# Ranked variants of a minibinder against 3-phospho-D-glycerate guanylyltransferase

Target sequence: MWALLPLKDFVQAKQRLAGSLTVSERRGLFHAMVEDVLTILVAHPGLTRIVVVSDDPAAQLLAEHYEVDCWSERDLNARGLNDVVTAALHRVADLTKDNLTNNTAAMVVHGDLPLLSGQELTSLIGRHAELMLEHPSAVSIATDRHGQGSNILVCDPANIPRFAYGSESRIAHYNAAMAMGLPAQVINLPGIAQDIDIREDLQRLLATPVNSSAKHTLLYLQQAGVAQRLQQLDGNAANISPQAWSVS

Starting binder sequence: MTGNYDLAMPSPEGREAFERYRAELRETNRRHAAGEIDADQQKAEKRAALDRLFDRLAELNRRLQ

Predicted complex (target, then binder):
């Protein structure tokens, strides 16, 4: 399976945190979250090819560091997340059209999922593969904690739904698949469901027990002084385990 | 594929299990494209390959507990 990681301009990322974090802090946070996502993707044996899709030079450097491909949005002749994802998947379809497998799948993974785990990716891949046993093409959506977003979307690059990322994207993507006669499923996976978008998401992350995910993100929040500043606002951030700050 | 188990195996054995699964799928698809098997046989072989993968991952997960 291929993984596509579309990355917006790091300065423009996480605008809903602008009331709590500076431009430099939002950039550093997003960079750390992308590192946590890439660490999981490159290690996952179910993924054969990983592509960062971005015009941001920081995204290109991250792709080089993690030894994954980077495609430019300008080279795809695409603007905005929906068009970028569409163009990237068409390119995957073109590159894989002569593949003997006939059933190339791709997942669209966002960069703000620091609690992504290999376990949940295996579950998602397995659920999609099971649906594909009965159907020549399908869509699987791993939604957010509110059931409103599309944090990971799995599809056939040769038979893609109309993309509508934004508010209520889960139902928009589900309906787009159904309008094409594609079977679709929605899956709730707790780590994937915890995207970081607002201050409360950061506070929940900082309260999370030590695990193998979010290492770069938690280290950044500590080293930049963001964790301490959020602790002052929350009054209860003393629950944060010291081990969550160690990077090994 | 509804078991409560950790299927993420970053170990060499887990990597080998996924590689074997991918190789089984490539061979099954090649045989179907070559007309050696029909669509029903292709589906049955893909189901069997998926089941072998998850059985192997579940075994590896028990041994690590």
């Amino acid at each position: 399976m291929w993984a596509l990681l579309p990355l917006k301009d790091f300065v423009q990322a996480k605008q809903r945190l602008a009331g709590s974090l500076t431009v430099s802090e939002r950039r550093g946070l997003f960079h750390a979250m992308v590192e946590d996502v890439l660490t999981i993707l490159v290690a996952h044996p179910g993924l054969t090819r990983i592509v960062v899709v971005s015009d941001d030079p920081a995204a290109q450097l991250l792709a080089e560091h993690y030894e994954v491909d980077c495609w430019s949005e300008r080279d795809l002749n695409a603007r905005g997340l929906n068009d970028v994802v569409t163009a990237a998947l068409h390119r995957v379809a073109d590159l894989t059209k002569d593949n003997l497998t006939n059933n190339t799948a791709a997942m669209v993974v966002h960069g703000d999922l620091p609690l992504l785990s290999g376990q949940e990716l295996t579950s998602l891949i397995g659920r999609h593969a099971e649906l594909m046993l009965e159907h020549p093409s399908a869509v699987s959506i791993a939604t957010d904690r509110h059931g409103q977003g599309s944090n990971i979307l799995v599809c056939d690059p040769a038979n893609i739904p109309r993309f509508a990322y934004g508010s209520e994207s889960r139902i928009a993507h589900y309906n787009a698949a159904m309008a094409m006669g594609l079977p679709a499923q929605v899956i709730n996976l707790p780590g994937i469901a915890q995207d970081i978008d607002i201050r409360e998401d950061l506070q929940r992350l900082l309260a999370t027990p030590v695990n193998s995910s979010a290492k770069h993100t938690l280290l950044y929040l500590q080293q930049a002084g963001v964790a301490q500043r959020l602790q002052q606002l929350d009054g209860n951030a003393a629950n944060i385990s010291p081990q969550a700050w160690s990077v090994s | 594929m509804t078991g409560n188990y950790d299927l993420a195996m970053p170990s060499p054995e887990g990597r080998e299990a996924f590689e074997r699964y991918r190789a089984e799928l490539r061979e099954t698809n090649r045989r179907h494209a070559a007309g050696e098997i029909d669509a029903d046989q292709q589906k049955a072989e893909k189901r069997a390959a998926l089941d072998r993968l998850f059985d192997r991952l579940a075994e590896l997960n028990r041994r690590l507990q």

The target is a 3-phospho-D-glycerate guanylyltransferase from Spongiibacteraceae. One side of the site runs from the helical residues Ile40 and Ala43 into a loop carrying His44, Pro45, Gly46 and Thr48. The other is a helical surface made of Gly118, Gln119, Thr122, Ile125, Gly126, Ala129, Glu130, Met132, Leu133 and Glu134. The strand residue Met1 and the loop residues Thr101, Asn103 and Ser117 complete it.

The binder is a helical miniprotein of 65 residues, which in its starting form cannot be placed reliably on the target. Each round makes one substitution in the parent sequence, meaning the best design so far, and is compared with it. All structures and outcomes here are computed predictions, and none has been checked by experiment.

## Round 1: Arg47 to Leu

Binder Arg47, in the third helix, becomes leucine, trading a long, positively charged side chain for a shorter nonpolar one. With the parent's placement uncertain, the arginine has no assignable partners. The variant underperforms in silico and is dropped. It has no dependable position on the target either, so contacts cannot explain the loss.

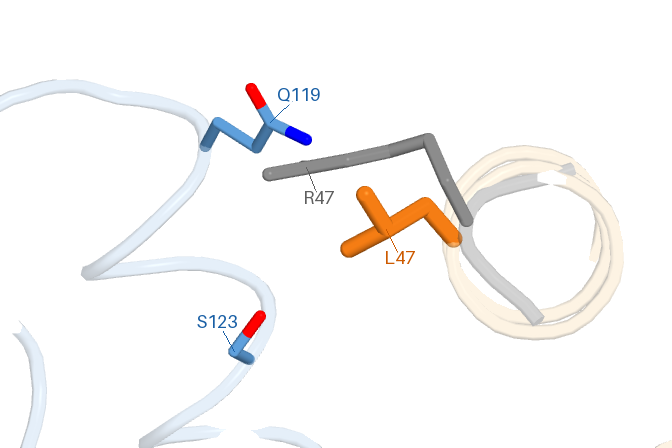
Overlay of Arg47 to Leu near target Gln119 and Ser123, with the old side chain in gray, the new one in orange and target residues in blue. Throughout, dashed lines are the polar contacts of just the one model drawn; a bond that most other predictions lack is treated as absent in the text.

## Round 2: Asn29 to Thr

In the binder's second helix, Asn29, which has no established target contact, gives way to threonine. The calculation disfavors the substitution, and the parent sequence stays. Placement remains uncertain. Both residues are small and polar, and nothing at the interface accounts for the difference.

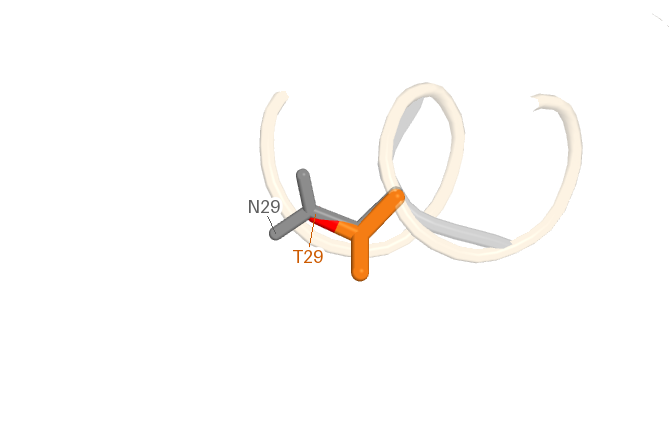
Overlay of Asn29 to Thr, with no target residue near enough to be drawn.

## Round 3: Phe18 to Tyr

Tyrosine adds a hydroxyl to the ring of binder Phe18, a second-helix residue whose partners are undefined in the parent. This variant underperforms in silico and is set aside. It finds no reliable binding mode, so the idea that this position tolerates a polar group poorly is only an inference.

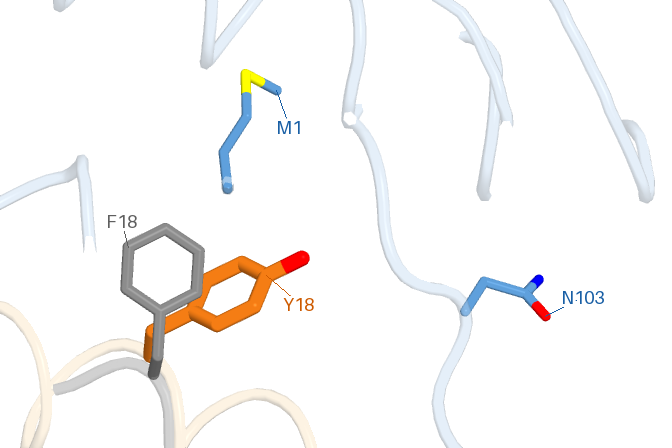
Overlay of Phe18 to Tyr, with target Met1 and Asn103.

## Round 4: Phe18 to Ile

Binder Phe18, still without assignable contacts, becomes isoleucine, which is nonpolar but has no ring. The substitution is disfavored by the calculation, and phenylalanine stays. The complex is again unresolved. Isoleucine branches close to the backbone, which can be awkward in a helix, but that would not account for the tyrosine result.

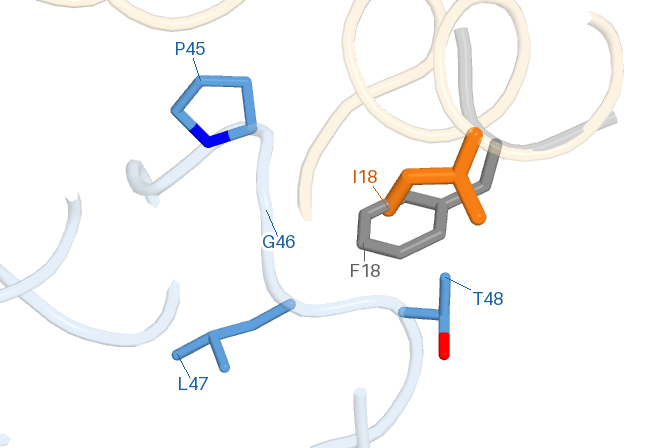
Overlay of Phe18 to Ile, with target Pro45, Gly46, Leu47 and Thr48.

## Round 5: Phe18 to Leu

Leucine, a hydrophobic residue that suits helices, replaces binder Phe18 in the same unplaced parent. The variant underperforms in silico and is not kept. It offers no trustworthy contacts to interpret. Taken together, tyrosine, isoleucine and leucine suggest a preference for a side chain that is both aromatic and wholly nonpolar.

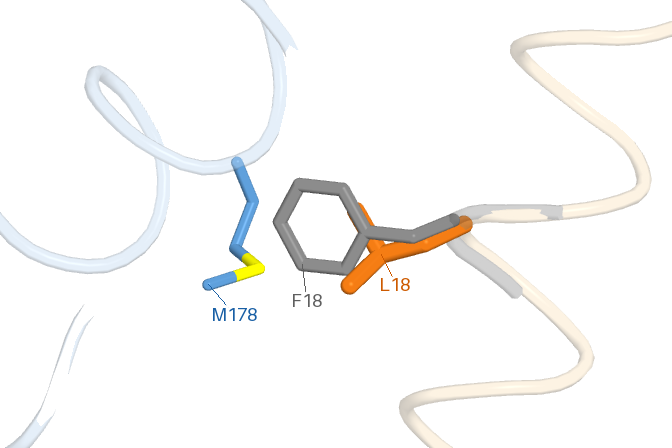
Overlay of Phe18 to Leu, with target Met178.

## Round 6: Phe54 to Tyr

Binder Phe54, in the third helix and with no defined partners in the parent, gains a hydroxyl by becoming tyrosine. The calculation disfavors this variant, leaving the starting design as the parent sequence. Burying a hydroxyl without a hydrogen-bond partner can be costly, but the variant's placement is too uncertain to show whether that happens here.

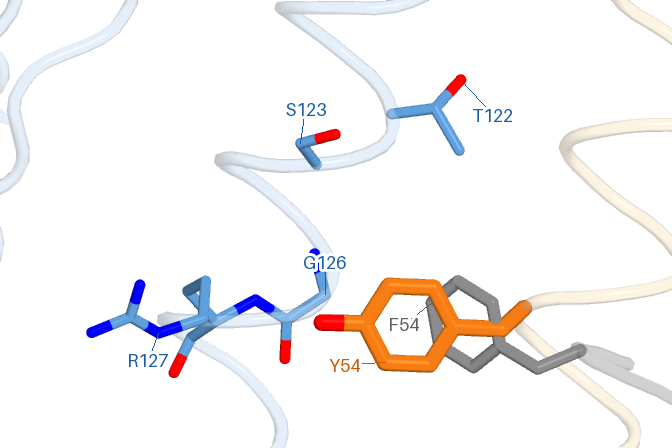
Close-up of Phe54 to Tyr, with target Thr122, Ser123, Gly126 and Arg127.

## Round 7: Met9 to Leu

In the binder's first helix, Met9 becomes leucine, exchanging a flexible, sulfur-containing chain for a branched hydrocarbon. The methionine has no contacts that can be assigned. The variant outperforms its parent in silico and becomes the new parent sequence.

The binder now takes up a position definite enough to read contacts from, although Leu9 only grazes target Pro45. So light a touch hardly explains the gain. Leucine has fewer accessible conformations than methionine and may help settle the first helix in a shape that suits the target.

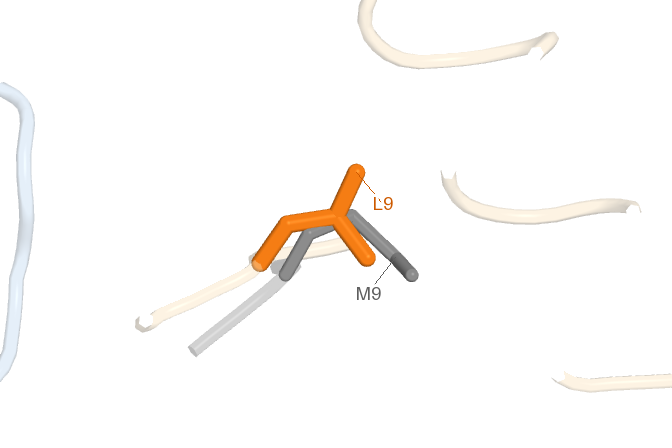
Close-up of Met9 to Leu, with no target residue near enough to be drawn.

## Round 8: Leu7 to Thr

Binder Leu7, also in the first helix, makes no consistent contact with the target. When it becomes threonine, the modelled interface deteriorates sharply, so leucine is retained. The variant no longer has a reliable placement, and no lost contact at position 7 explains why. Threonine is more polar and a poorer helix former, so it may disturb the binder's own fold.

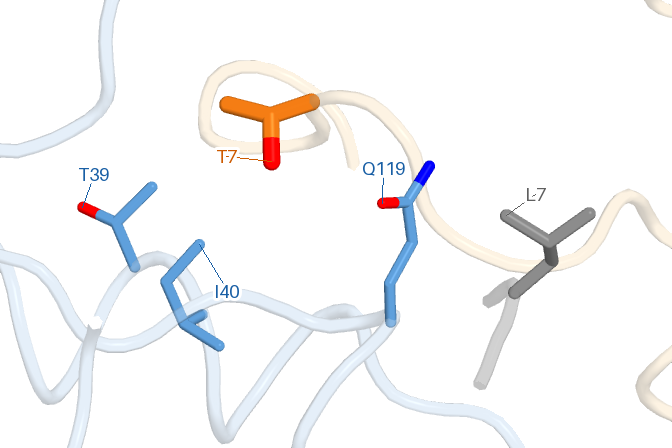
Overlay of Leu7 to Thr, with target Thr39, Ile40 and Gln119.

## Round 9: Arg47 to Ile

Isoleucine replaces binder Arg47, which in the current parent rests against target Leu133. The substitution is strongly disfavored by the calculation and is discarded. The binder loses its defined position on the target.

A neighboring leucine might seem to invite a hydrophobic partner, yet both leucine and isoleucine rank below arginine here. Arginine can pack with its hydrocarbon stem while holding its charged tip toward solvent or an acidic group such as nearby target Glu130. That combination of reach and charge is plausibly what both replacements lack.

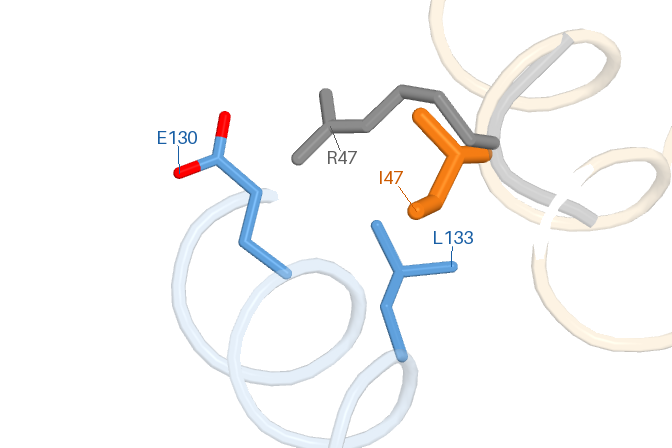
Overlay of Arg47 to Ile, with target Glu130 and Leu133.

## Round 10: Tyr21 to Glu

Binder Tyr21, in the second helix, just brushes target Ala129. Glutamate puts a smaller, negatively charged side chain in its place. The variant underperforms by a wide margin in silico, and the parent sequence stands.

No dependable complex remains. The tyrosine's faint contact seems too small to explain this alone. Its ring may support the binder's internal packing, or a carboxylate may be costly to bring against the nonpolar surface around target Ala129.

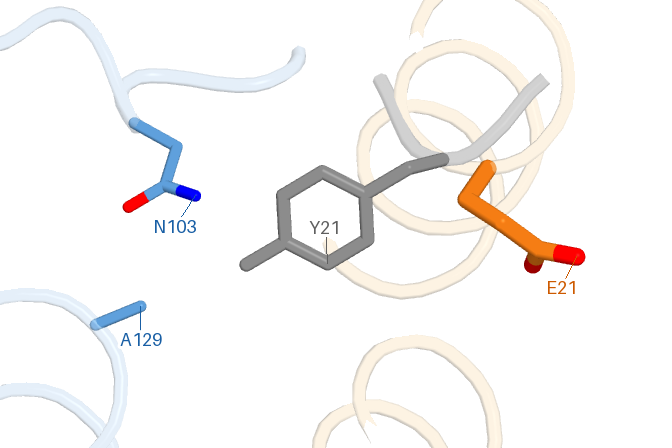
Overlay of Tyr21 to Glu, with target Asn103 and Ala129.

## Round 11: Arg22 to Tyr

Binder Arg22, a second-helix residue lying against target Thr48, becomes tyrosine. The modelled interface improves greatly, and Tyr22 joins Leu9 in the parent sequence.

The tyrosine keeps the contact with target Thr48, also packs against Gly46, and hydrogen-bonds to the backbone of Met1 and Gly46. Glycine leaves the main chain accessible, which probably suits a flat ring tipped with a hydroxyl. The binder also shifts on the target, bringing binder Arg15 and Lys46 into hydrogen bonds with the backbone of target His44 and Met132, respectively. Some of the gain may therefore come from a better fit across both sides of the site.

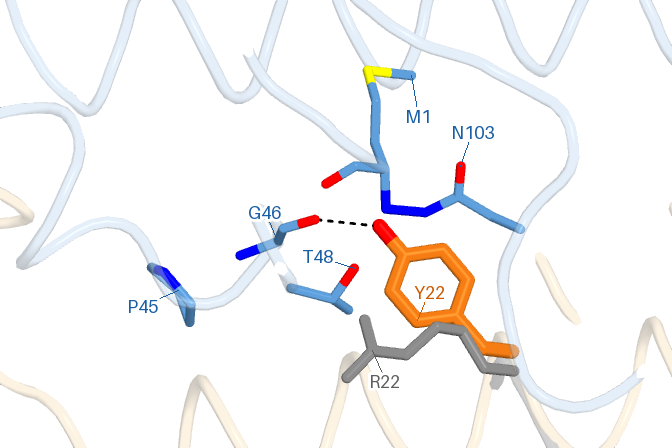
Close-up of Arg22 to Tyr, with target Met1, Pro45, Gly46, Thr48 and Asn103.

## Round 12: Phe18 to Leu

Leucine again replaces binder Phe18, now in a parent where the ring sits against target His44, Pro45 and Gly46. The calculation heavily disfavors the substitution, and Phe18 is kept.

The variant cannot be positioned with any certainty. Aromatic rings stack well on proline and on flat peptide groups, and the smaller, branched leucine probably cannot cover the loop in the same way. The direction of the result matches round 5, despite the different parent.

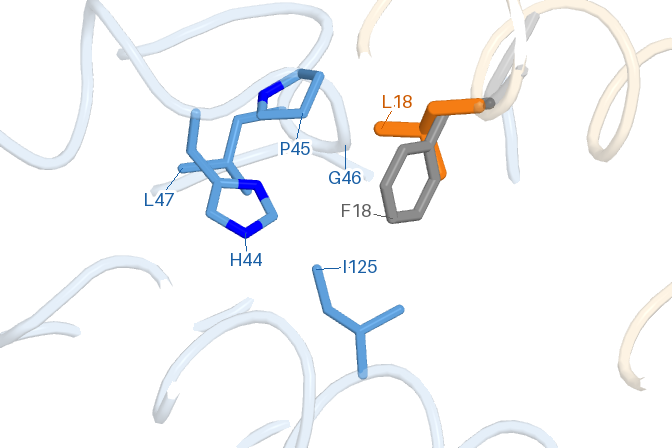
Overlay of Phe18 to Leu, with target His44, Pro45, Gly46, Leu47 and Ile125.

## Round 13: Pro10 to Met

Binder Pro10, in the first helix, makes only marginal contact with target Ala43. With methionine in its place, the design outperforms the parent in silico, and the substitution is carried forward.

Met10 packs against target Ala43, and the binder moves again. Binder Tyr5 now meets target Gln119, and binder Leu9 settles onto target His44 and Pro45, while the hydrogen bond from binder Arg15 to the His44 backbone is lost. The added packing appears to outweigh that loss. Methionine's longer reach and the removal of proline's backbone constraint could both contribute, and this round does not separate them.

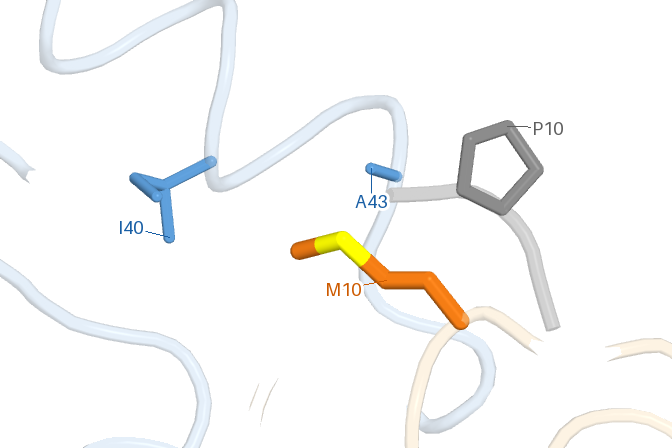
Close-up of Pro10 to Met, with target Ile40 and Ala43.

## Round 14: Phe18 to Met

Binder Phe18, still covering target His44, Pro45 and Gly46, becomes methionine, a flexible hydrophobic residue. The modelled interface deteriorates markedly, and the parent sequence is unchanged.

Met18 reaches target Pro45 and Gly46 but no longer packs against His44. A narrow chain probably covers less of the loop than a rigid ring does. Since tyrosine also falls short, albeit in the starting design, the simplest reading is that this position prefers an unsubstituted phenyl ring.

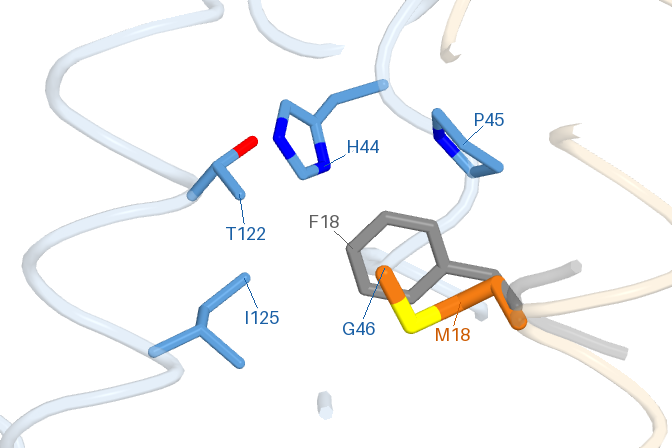
Close-up of Phe18 to Met, with target His44, Pro45, Gly46, Thr122 and Ile125.

## Round 15: Tyr21 to Trp

Tryptophan enlarges the aromatic side chain at binder position 21, where tyrosine lightly touches target Ala129. The two designs perform about equally in silico, so the parent keeps Tyr21.

Trp21 packs against target Ile125 and Ala129, but the extra contact brings no clear benefit, perhaps because accommodating the larger ring has a cost. Alongside the glutamate result, this suggests that the position accepts either aromatic residue and tolerates a short acidic one poorly.

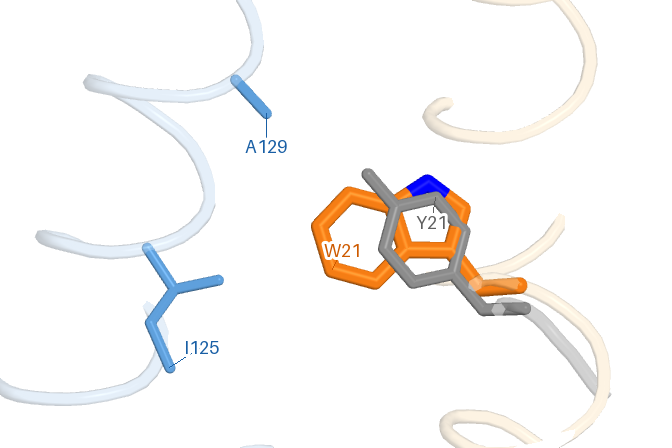
Close-up of Tyr21 to Trp, with target Ile125 and Ala129.

## The resulting design

The best design of the series is the one from round 13: MTGNYDLALMSPEGREAFERYYAELRETNRRHAAGEIDADQQKAEKRAALDRLFDRLAELNRRLQ

It carries Met9 to Leu, Pro10 to Met and Arg22 to Tyr. It far outperforms the starting design in silico, and its interface is predicted with confidence.

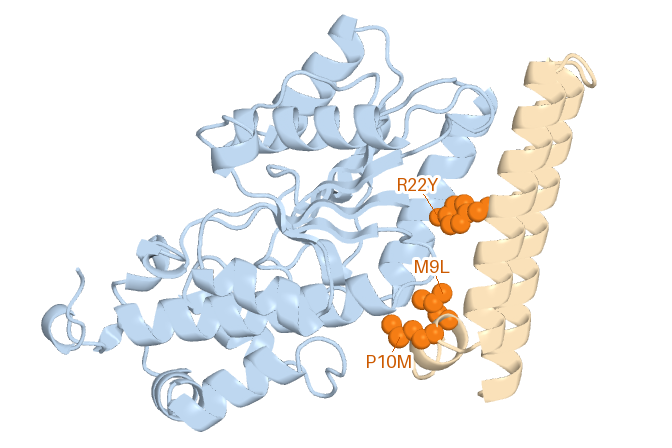
The whole final complex, with the target in pale blue, the binder in pale orange and the substituted side chains Leu9, Met10 and Tyr22 as orange spheres.

## What the predictions favor

At the target loop from His44 to Thr48, the predictions favor aromatic residues on the binder's second helix. Position 18 does best as phenylalanine, spanning target His44, Pro45 and Gly46. Position 22 does far better as tyrosine than as arginine, combining ring packing with hydrogen bonds to the target backbone. In the first helix, nonpolar side chains are favored: leucine at position 9 against target His44, Pro45 and Gly118, and methionine at position 10 against target Ala43.

Along the target's helical surface, binder position 47 favors the long, positively charged arginine, which in the final model lies against target Leu133 and forms a salt bridge with Glu130. Binder Phe54 covers target Thr122 and Gly126. Other modelled contacts come from positions that are never varied, so their importance is less certain. Binder Lys43 forms a salt bridge with target Glu134, binder Lys46 meets target Leu133, and binder Leu50 rests on target Ala129 and Glu130. Binder Tyr5 packs against target Gln119 and Thr122, binder Asp6 hydrogen-bonds to the backbone of target Gly118 and Gln119, and binder Arg15 leans on target Pro45.

The predictions argue against tyrosine, isoleucine, leucine or methionine at binder position 18, branched hydrophobic residues at 47 and glutamate at 21. Tyrosine at 54 and threonine at 29 are also disfavored, though they are tried only in the starting design. Finally, the calculation strongly favors leucine over threonine at position 7, so a residue with no steady target contact should not be assumed free to change.